User: The target is the putative HTH-type transcriptional regulator YusO from Planctomycetota.

Target sequence: MPDSQELASVVAEFGKSYARWLRDQLEHTGTTPARARLMMVLKCGGAQKMSRIGEQLSVTPRSVTKLVDGLEREGLVAREPSPHDRRATLVHLTESGERVCKESMLANHAAAAELYDELSERERRDFARVIRKLQQSLTQRGY

Starting minibinder: SVKPDVDQIDTEEGLEKLAKDILSKLEAGGDAAEEGREQLDILAKLYPIAYIYVVMSIYQLLQ

Predicted structure:
Amino acid sequence: MPDSQELASVVAEFGKSYARWLRDQLEHTGTTPARARLMMVLKCGGAQKMSRIGEQLSVTPRSVTKLVDGLEREGLVAREPSPHDRRATLVHLTESGERVCKESMLANHAAAAELYDELSERERRDFARVIRKLQQSLTQRGY
Amino acid sequence: SVKPDVDQIDTEEGLEKLAKDILSKLEAGGDAAEEGREQLDILAKLYPIAYIYVVMSIYQLLQ
Repeated sequence: MPDSQELASVVAEFGKSYARWLRDQLEHTGTTPARARLMMVLKCGGAQKMSRIGEQLSVTPRSVTKLVDGLEREGLVAREPSPHDRRATLVHLTESGERVCKESMLANHAAAAELYDELSERERRDFARVIRKLQQSLTQRGY
Repeated sequence: SVKPDVDQIDTEEGLEKLAKDILSKLEAGGDAAEEGREQLDILAKLYPIAYIYVVMSIYQLLQ
């Protein structure tokens, strides 16, 4: 059986594979982590300026433009002039964008659950037990 | 700049380069290390998939 250091290495490799798996499941719904974050920002905050989106995404301004252009090309967001400042452009989710945003969230949760379905019932119980034990230890340490 | 480019967070190649860049900054210390920590804070707060990949990559690079 692996010692603690070997286990830490196994967990790191699993973590990378898990992140890759989750990213790939988003791509199957037509989105990426950054595209999904942008759509969620619009879903939660409504139509808003490019500069406001950039503040919330903490990516470069060029990246905001690239993301919005791509999403608009696919019909997931749309630009419109601000009714209060014609020099300002607001970006909003389209009806298709709302559906894709929702589908991406559901797919991500389903992908995680699908992975755990490959474990036996006993394996899932043991996994949950040991993860809870480690989480309790981390919580006691202030994490 | 500490703000990521979209290509750094949405692609595996970008994530691998980002992990190495952050590690190099952390190893340099001083202001560079502060930038590296801020980069990690952005990922942890806003891009958890990227964050998991990057921190595990850094851990593996240190082995």

Model: All structures and binding outcomes here are computed predictions, not measurements.

User: What happens with binder mutations P to I at position 4 and E to K at position 38?

Model: P4 touches target V59 and forms a backbone hydrogen bond with T60, while E38 has no lasting contact. Predicted affinity is about unchanged, so the starting design remains the incumbent. I4 adds a backbone bond to target S58, but losses elsewhere may offset it.

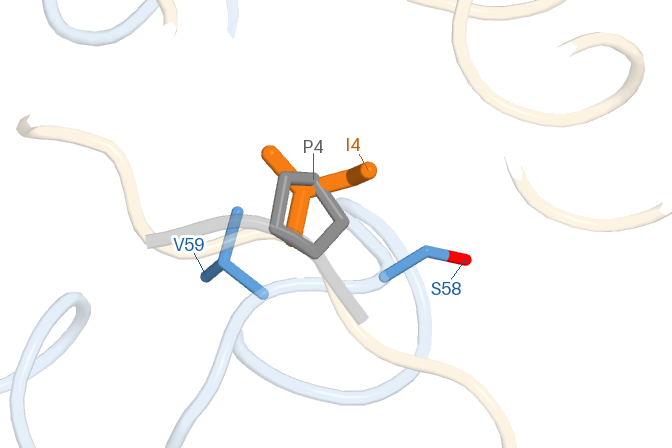
P to I at position 4 near target S58 and V59, with the old side chain gray, the new one orange and target residues blue. In every panel, a dashed line is a polar contact in that particular model; the description keeps to bonds found in a majority of the models.

User: What about D to N at position 10 with E to D at position 16?

Model: D10 hydrogen-bonds to target T32 and the A34 backbone, and E16 forms a salt bridge with target K16. The modelled interaction gets much weaker, and the pair is dropped. N10 merely rests against T32, and the shorter D16 hardly reaches K16. Either loss of polar bonding could be responsible.

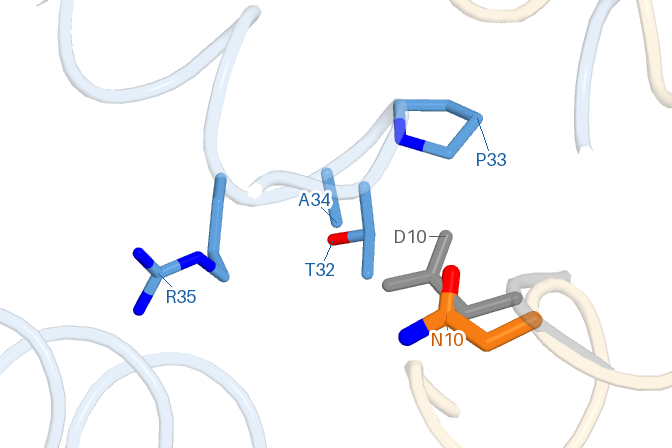
D to N at position 10, beside target T32, P33, A34 and R35.

User: And E to K at position 16 with I to V at position 52?

Model: E16 pairs with target K16, and I52 lies against target G15 and A19. This variant is expected to hurt, so the incumbent stays. V52 keeps both contacts, but the new lysine finds no partner, and binder S57 loses its hydrogen bond to target K16. Charge repulsion may contribute.

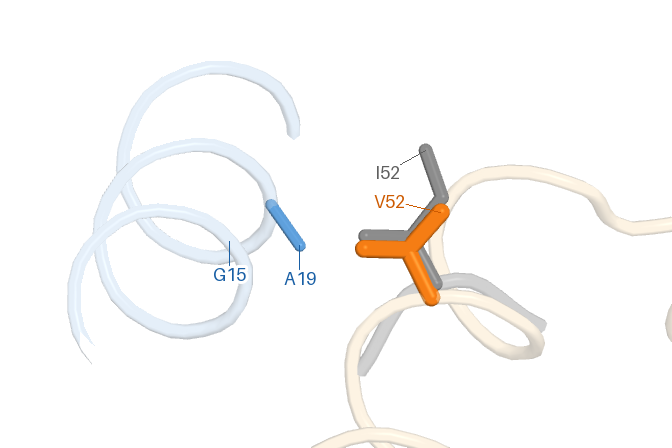
I to V at position 52, facing target G15 and A19.

User: How about P to I at position 4 with M to A at position 56?

Model: P4 meets target V59 and T60, while M56, in the binder's fourth helix, covers target A12, G15 and K16. Predicted affinity is higher, making this the incumbent. I4 again bonds to the S58 and T60 backbone, and A56 retains A12 and K16. The earlier neutral variant with I4 hints that A56 matters, though its own effect is not isolated.

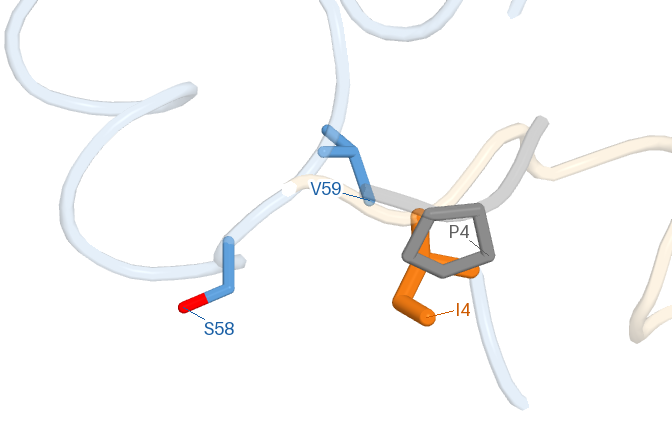
P to I at position 4, alongside target S58 and V59.

User: What comes of D to N at position 7 with S to F at position 57?

Model: D7 makes a salt bridge with target K66, and S57 hydrogen-bonds to target K16. Predicted affinity is far lower, and neither mutation is kept. N7 holds K66 by a hydrogen bond, F57 only leans on K16, and binder E16 loses its salt bridge. Poorer pairing with both lysines is a plausible cause.

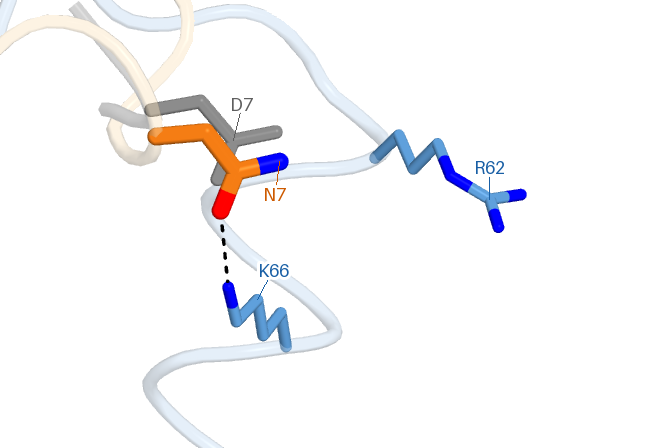
D to N at position 7, near target R62 and K66.

User: What does E to K at position 38 do alone?

Model: E38, in the third helix, makes no consistent target contact. The modelled interaction stays about the same, and the incumbent stands. K38 also lacks a partner, which probably explains the tolerance for reversed charge.

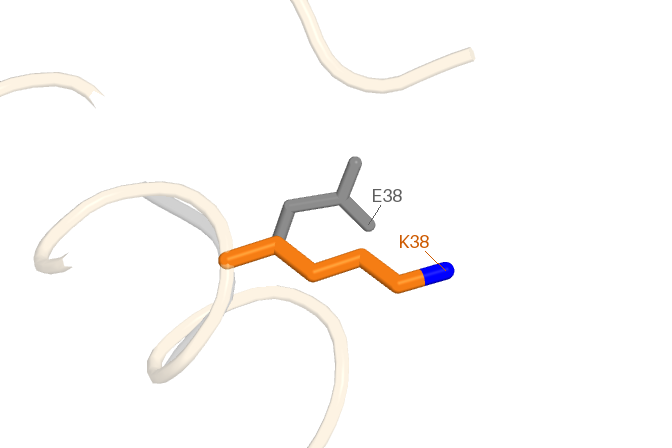
E to K at position 38, with no target residue close enough to draw.

User: And E to Q at position 12 with E to K at position 27?

Model: Both sit in the second helix, where E12 forms salt bridges with target R20 and R23 and E27 has no regular partner. The pair is expected to help and is carried forward. Q12 touches R20 and hydrogen-bonds to R23, K27 stays unengaged, and binder Y53 gains contact with R20. Since salt bridges disappear, including that of binder E16, the contacts do not readily explain the gain.

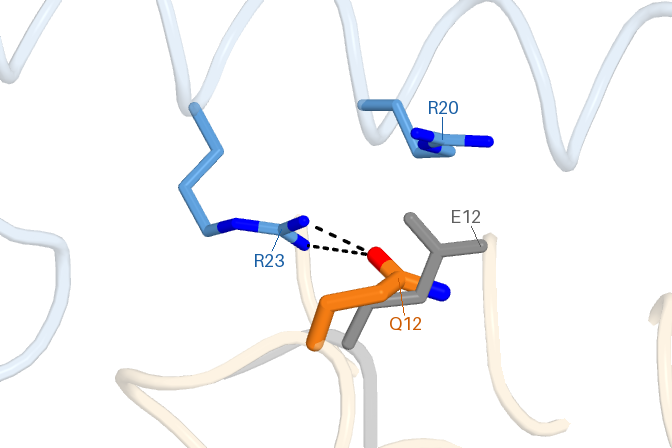
E to Q at position 12, beside target R20 and R23.

User: What about K to F at position 3 with Y to L at position 47?

Model: These are loop residues: K3 lies along target S58, V59 and T60, while Y47 touches target A34 and R37 and hydrogen-bonds to the L57 backbone. The variant is expected to hurt badly and is discarded. The binder cannot be placed reliably, so its new contacts are unknown. One or both original residues may help anchor it.

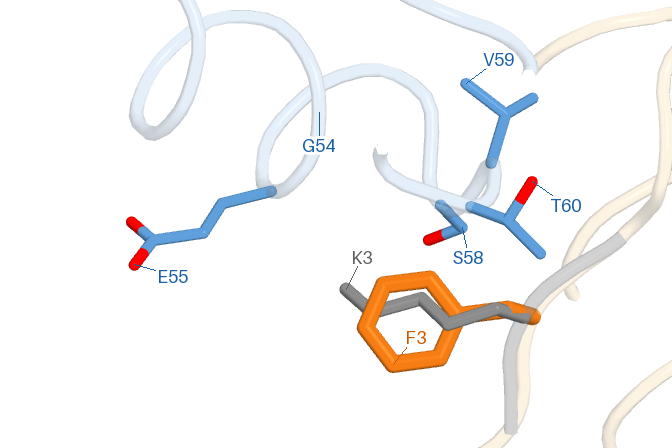
K to F at position 3, with target G54, E55, S58, V59 and T60.

User: How does I to E at position 9 fare?

Model: I9, in the first helix, rests on target A34. The modelled interaction gets far weaker, so isoleucine stays. E9 forms a salt bridge with target R23, but binder D10 loses its hydrogen bonds to T32 and A34. The new pairing appears to come at the expense of a more valuable anchor.

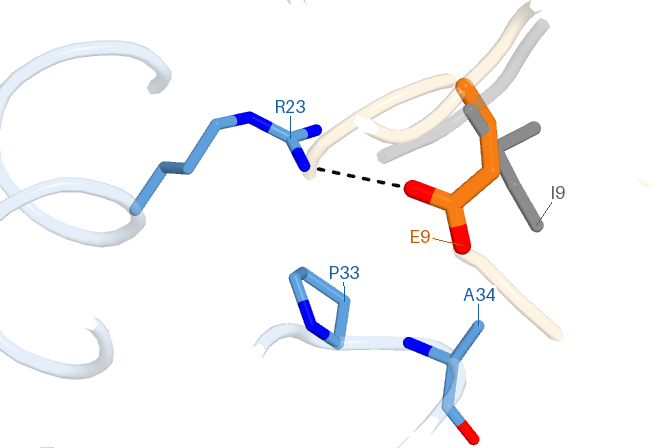
I to E at position 9, near target R23, P33 and A34.

User: And D to Y at position 7 with I to Y at position 49?

Model: D7 pairs with target K66, and I49 nestles against target A19 and L22. Predicted affinity is lower, leaving the incumbent in place. Y7 has no stable contact, while Y49 keeps L22, leaves A19 and hydrogen-bonds to target N108. The lost salt bridge, the bulkier ring at 49 or both may be at fault.

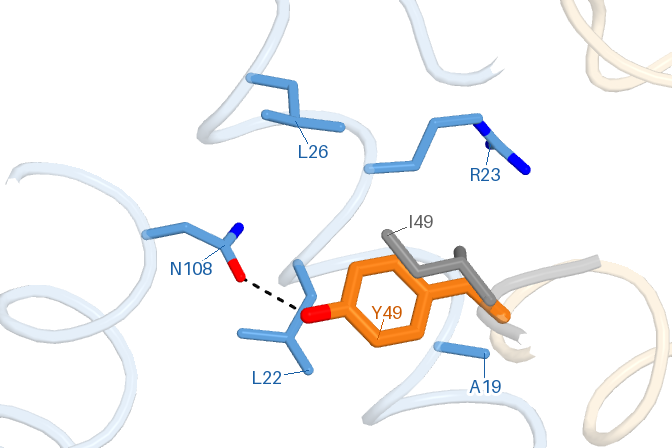
I to Y at position 49, among target A19, L22, R23, L26 and N108.

User: What happens with Y to I at position 53?

Model: Y53 spans target K16, A19 and R20. This mutation is expected to hurt and is not retained. I53 misses K16, and binder A56 and Y59 lose contact with target A12 and A8, respectively. The broad ring probably helps seat the fourth helix.

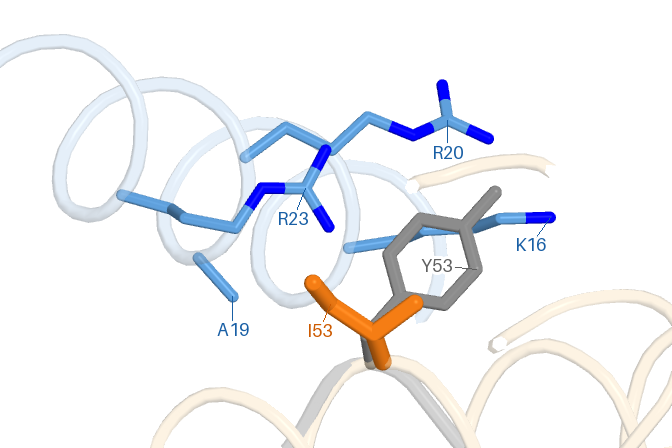
Y to I at position 53, facing target K16, A19, R20 and R23.

User: What about L to N at position 15?

Model: L15, in the second helix, only grazes target R23. The modelled interaction gets stronger, and this becomes the incumbent. N15 also just brushes R23, but binder I49 now reaches target L26 and P33. The benefit may therefore be indirect, through better nonpolar packing nearby.

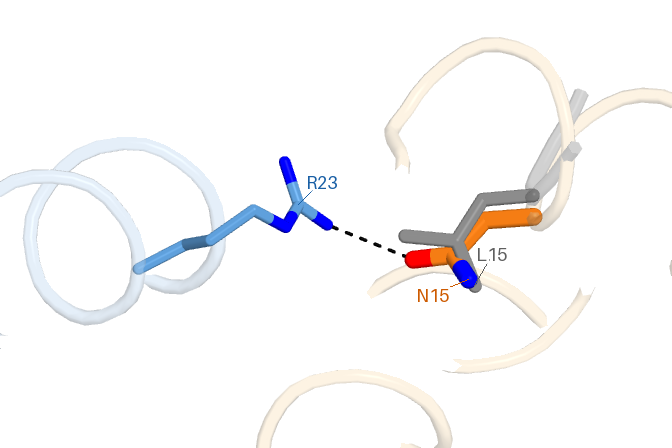
L to N at position 15, near target R23.

User: And I to Y at position 4?

Model: I4 hydrogen-bonds backbone to backbone with target S58 and T60. Predicted affinity barely moves, so I4 stays. Y4 makes the same bonds, which likely depend little on this side-chain swap.

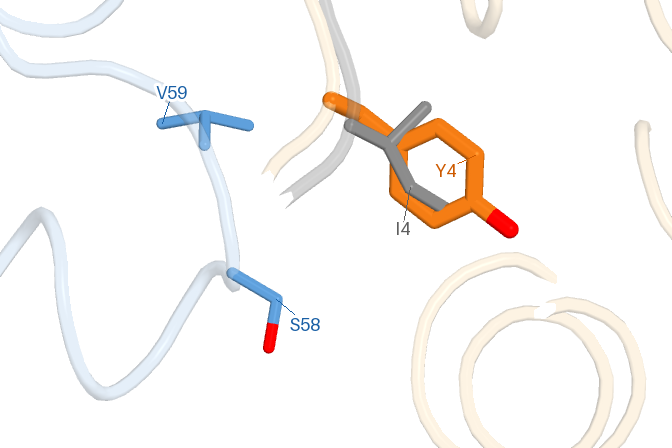
I to Y at position 4, beside target S58 and V59.

User: How does D to L at position 10 fare?

Model: D10 hydrogen-bonds to target T32 and the A34 backbone. Predicted affinity is much lower, and aspartate is retained. L10 touches T32 without either bond, and binder I49 loses target L26. A carboxylate suits the exposed backbone amides where a helix begins, which could also explain why asparagine fails to keep these bonds.

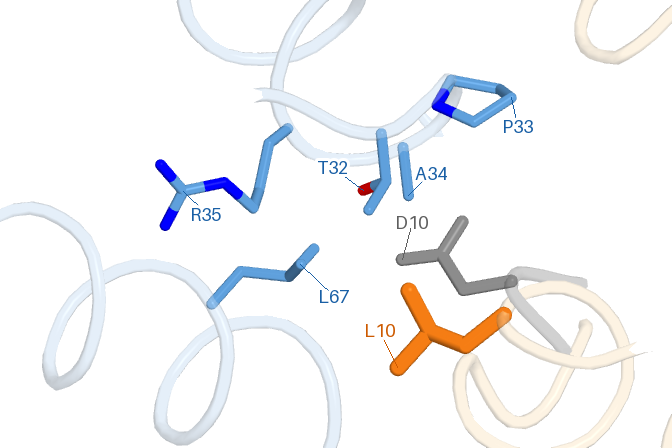
D to L at position 10, with target T32, P33, A34, R35 and L67.

User: What does I to T at position 52 do?

Model: I52 sits against target G15 and A19. The modelled interaction is essentially unchanged, as is the incumbent. T52 covers the same residues, suggesting that a smaller branched side chain suffices.

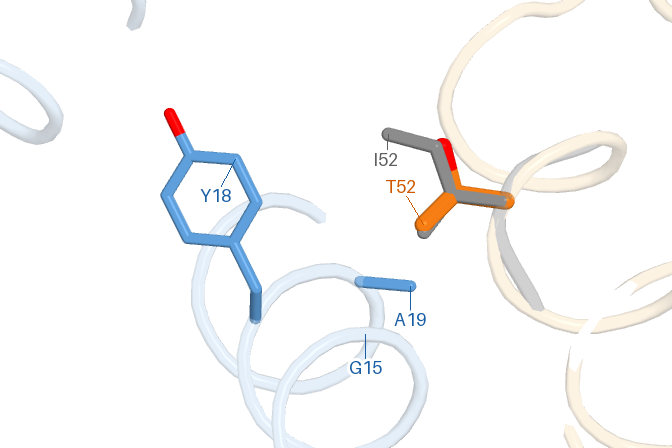
I to T at position 52, near target G15, Y18 and A19.

User: And I to F at position 4 with A to F at position 56?

Model: I4 bonds to the target backbone at S58 and T60, and A56 touches target A12 and K16. The pair is expected to make little difference and is not adopted. F4 preserves the bonds, while F56 adds target V11 and G15. Bulk apparently fits at 56, so smaller size alone is an unlikely explanation for the earlier gain.

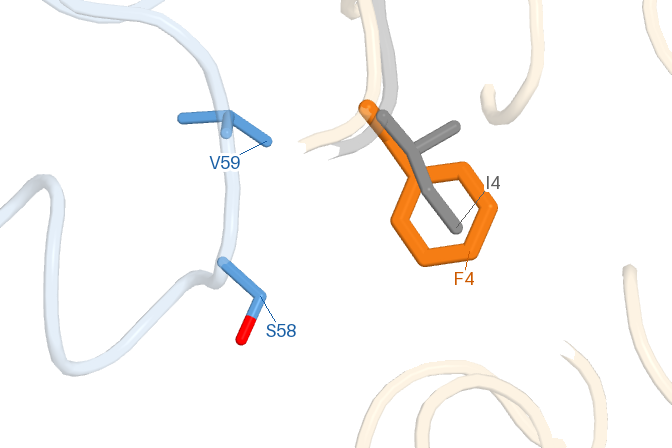
I to F at position 4, alongside target S58 and V59.

User: Which design is best overall?

Model: The incumbent, whose predicted affinity is far higher than the start's, with a confidently modelled interface. It carries I4, Q12, N15, K27 and A56.

Its sequence is: SVKIDVDQIDTQEGNEKLAKDILSKLKAGGDAAEEGREQLDILAKLYPIAYIYVVASIYQLLQ

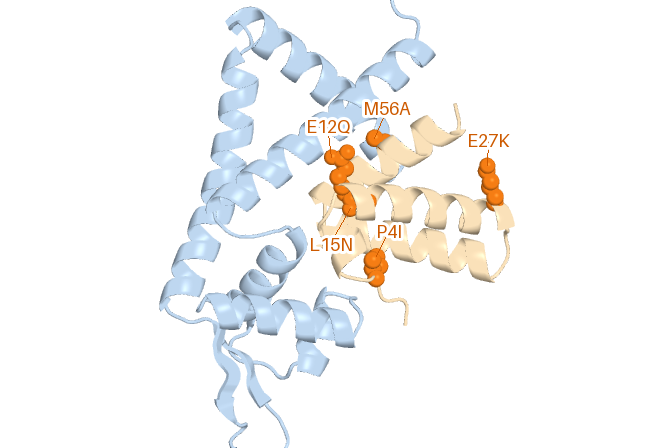
The final complex, with the target pale blue, the binder pale orange and side chains that differ from the start as orange spheres.

User: What does this target want from a binder?

Model: The predictions favor aspartate at binder position 10, hydrogen-bonded to target T32 and A34. They also favor a fourth helix that lays nonpolar I49 against target L22, L26 and P33, and aromatic Y53 across target K16, A19 and R20. Asparagine is preferred to leucine at binder position 15, apparently indirectly.

Evidence from paired mutations is less certain, but supports keeping binder D7 opposite target K66, K3 along the target's S58 to T60 loop, Y47 bonded to the target's L57 backbone, and serine at binder position 57. Binder position 4 works through its backbone and accepts isoleucine or an aromatic residue, while positions 38, 52 and 56 show some latitude.

The predictions argue against replacing D10, putting glutamate beside it at position 9, or trading the Y53 ring for isoleucine. Extra salt bridges alone are no guarantee of higher predicted affinity.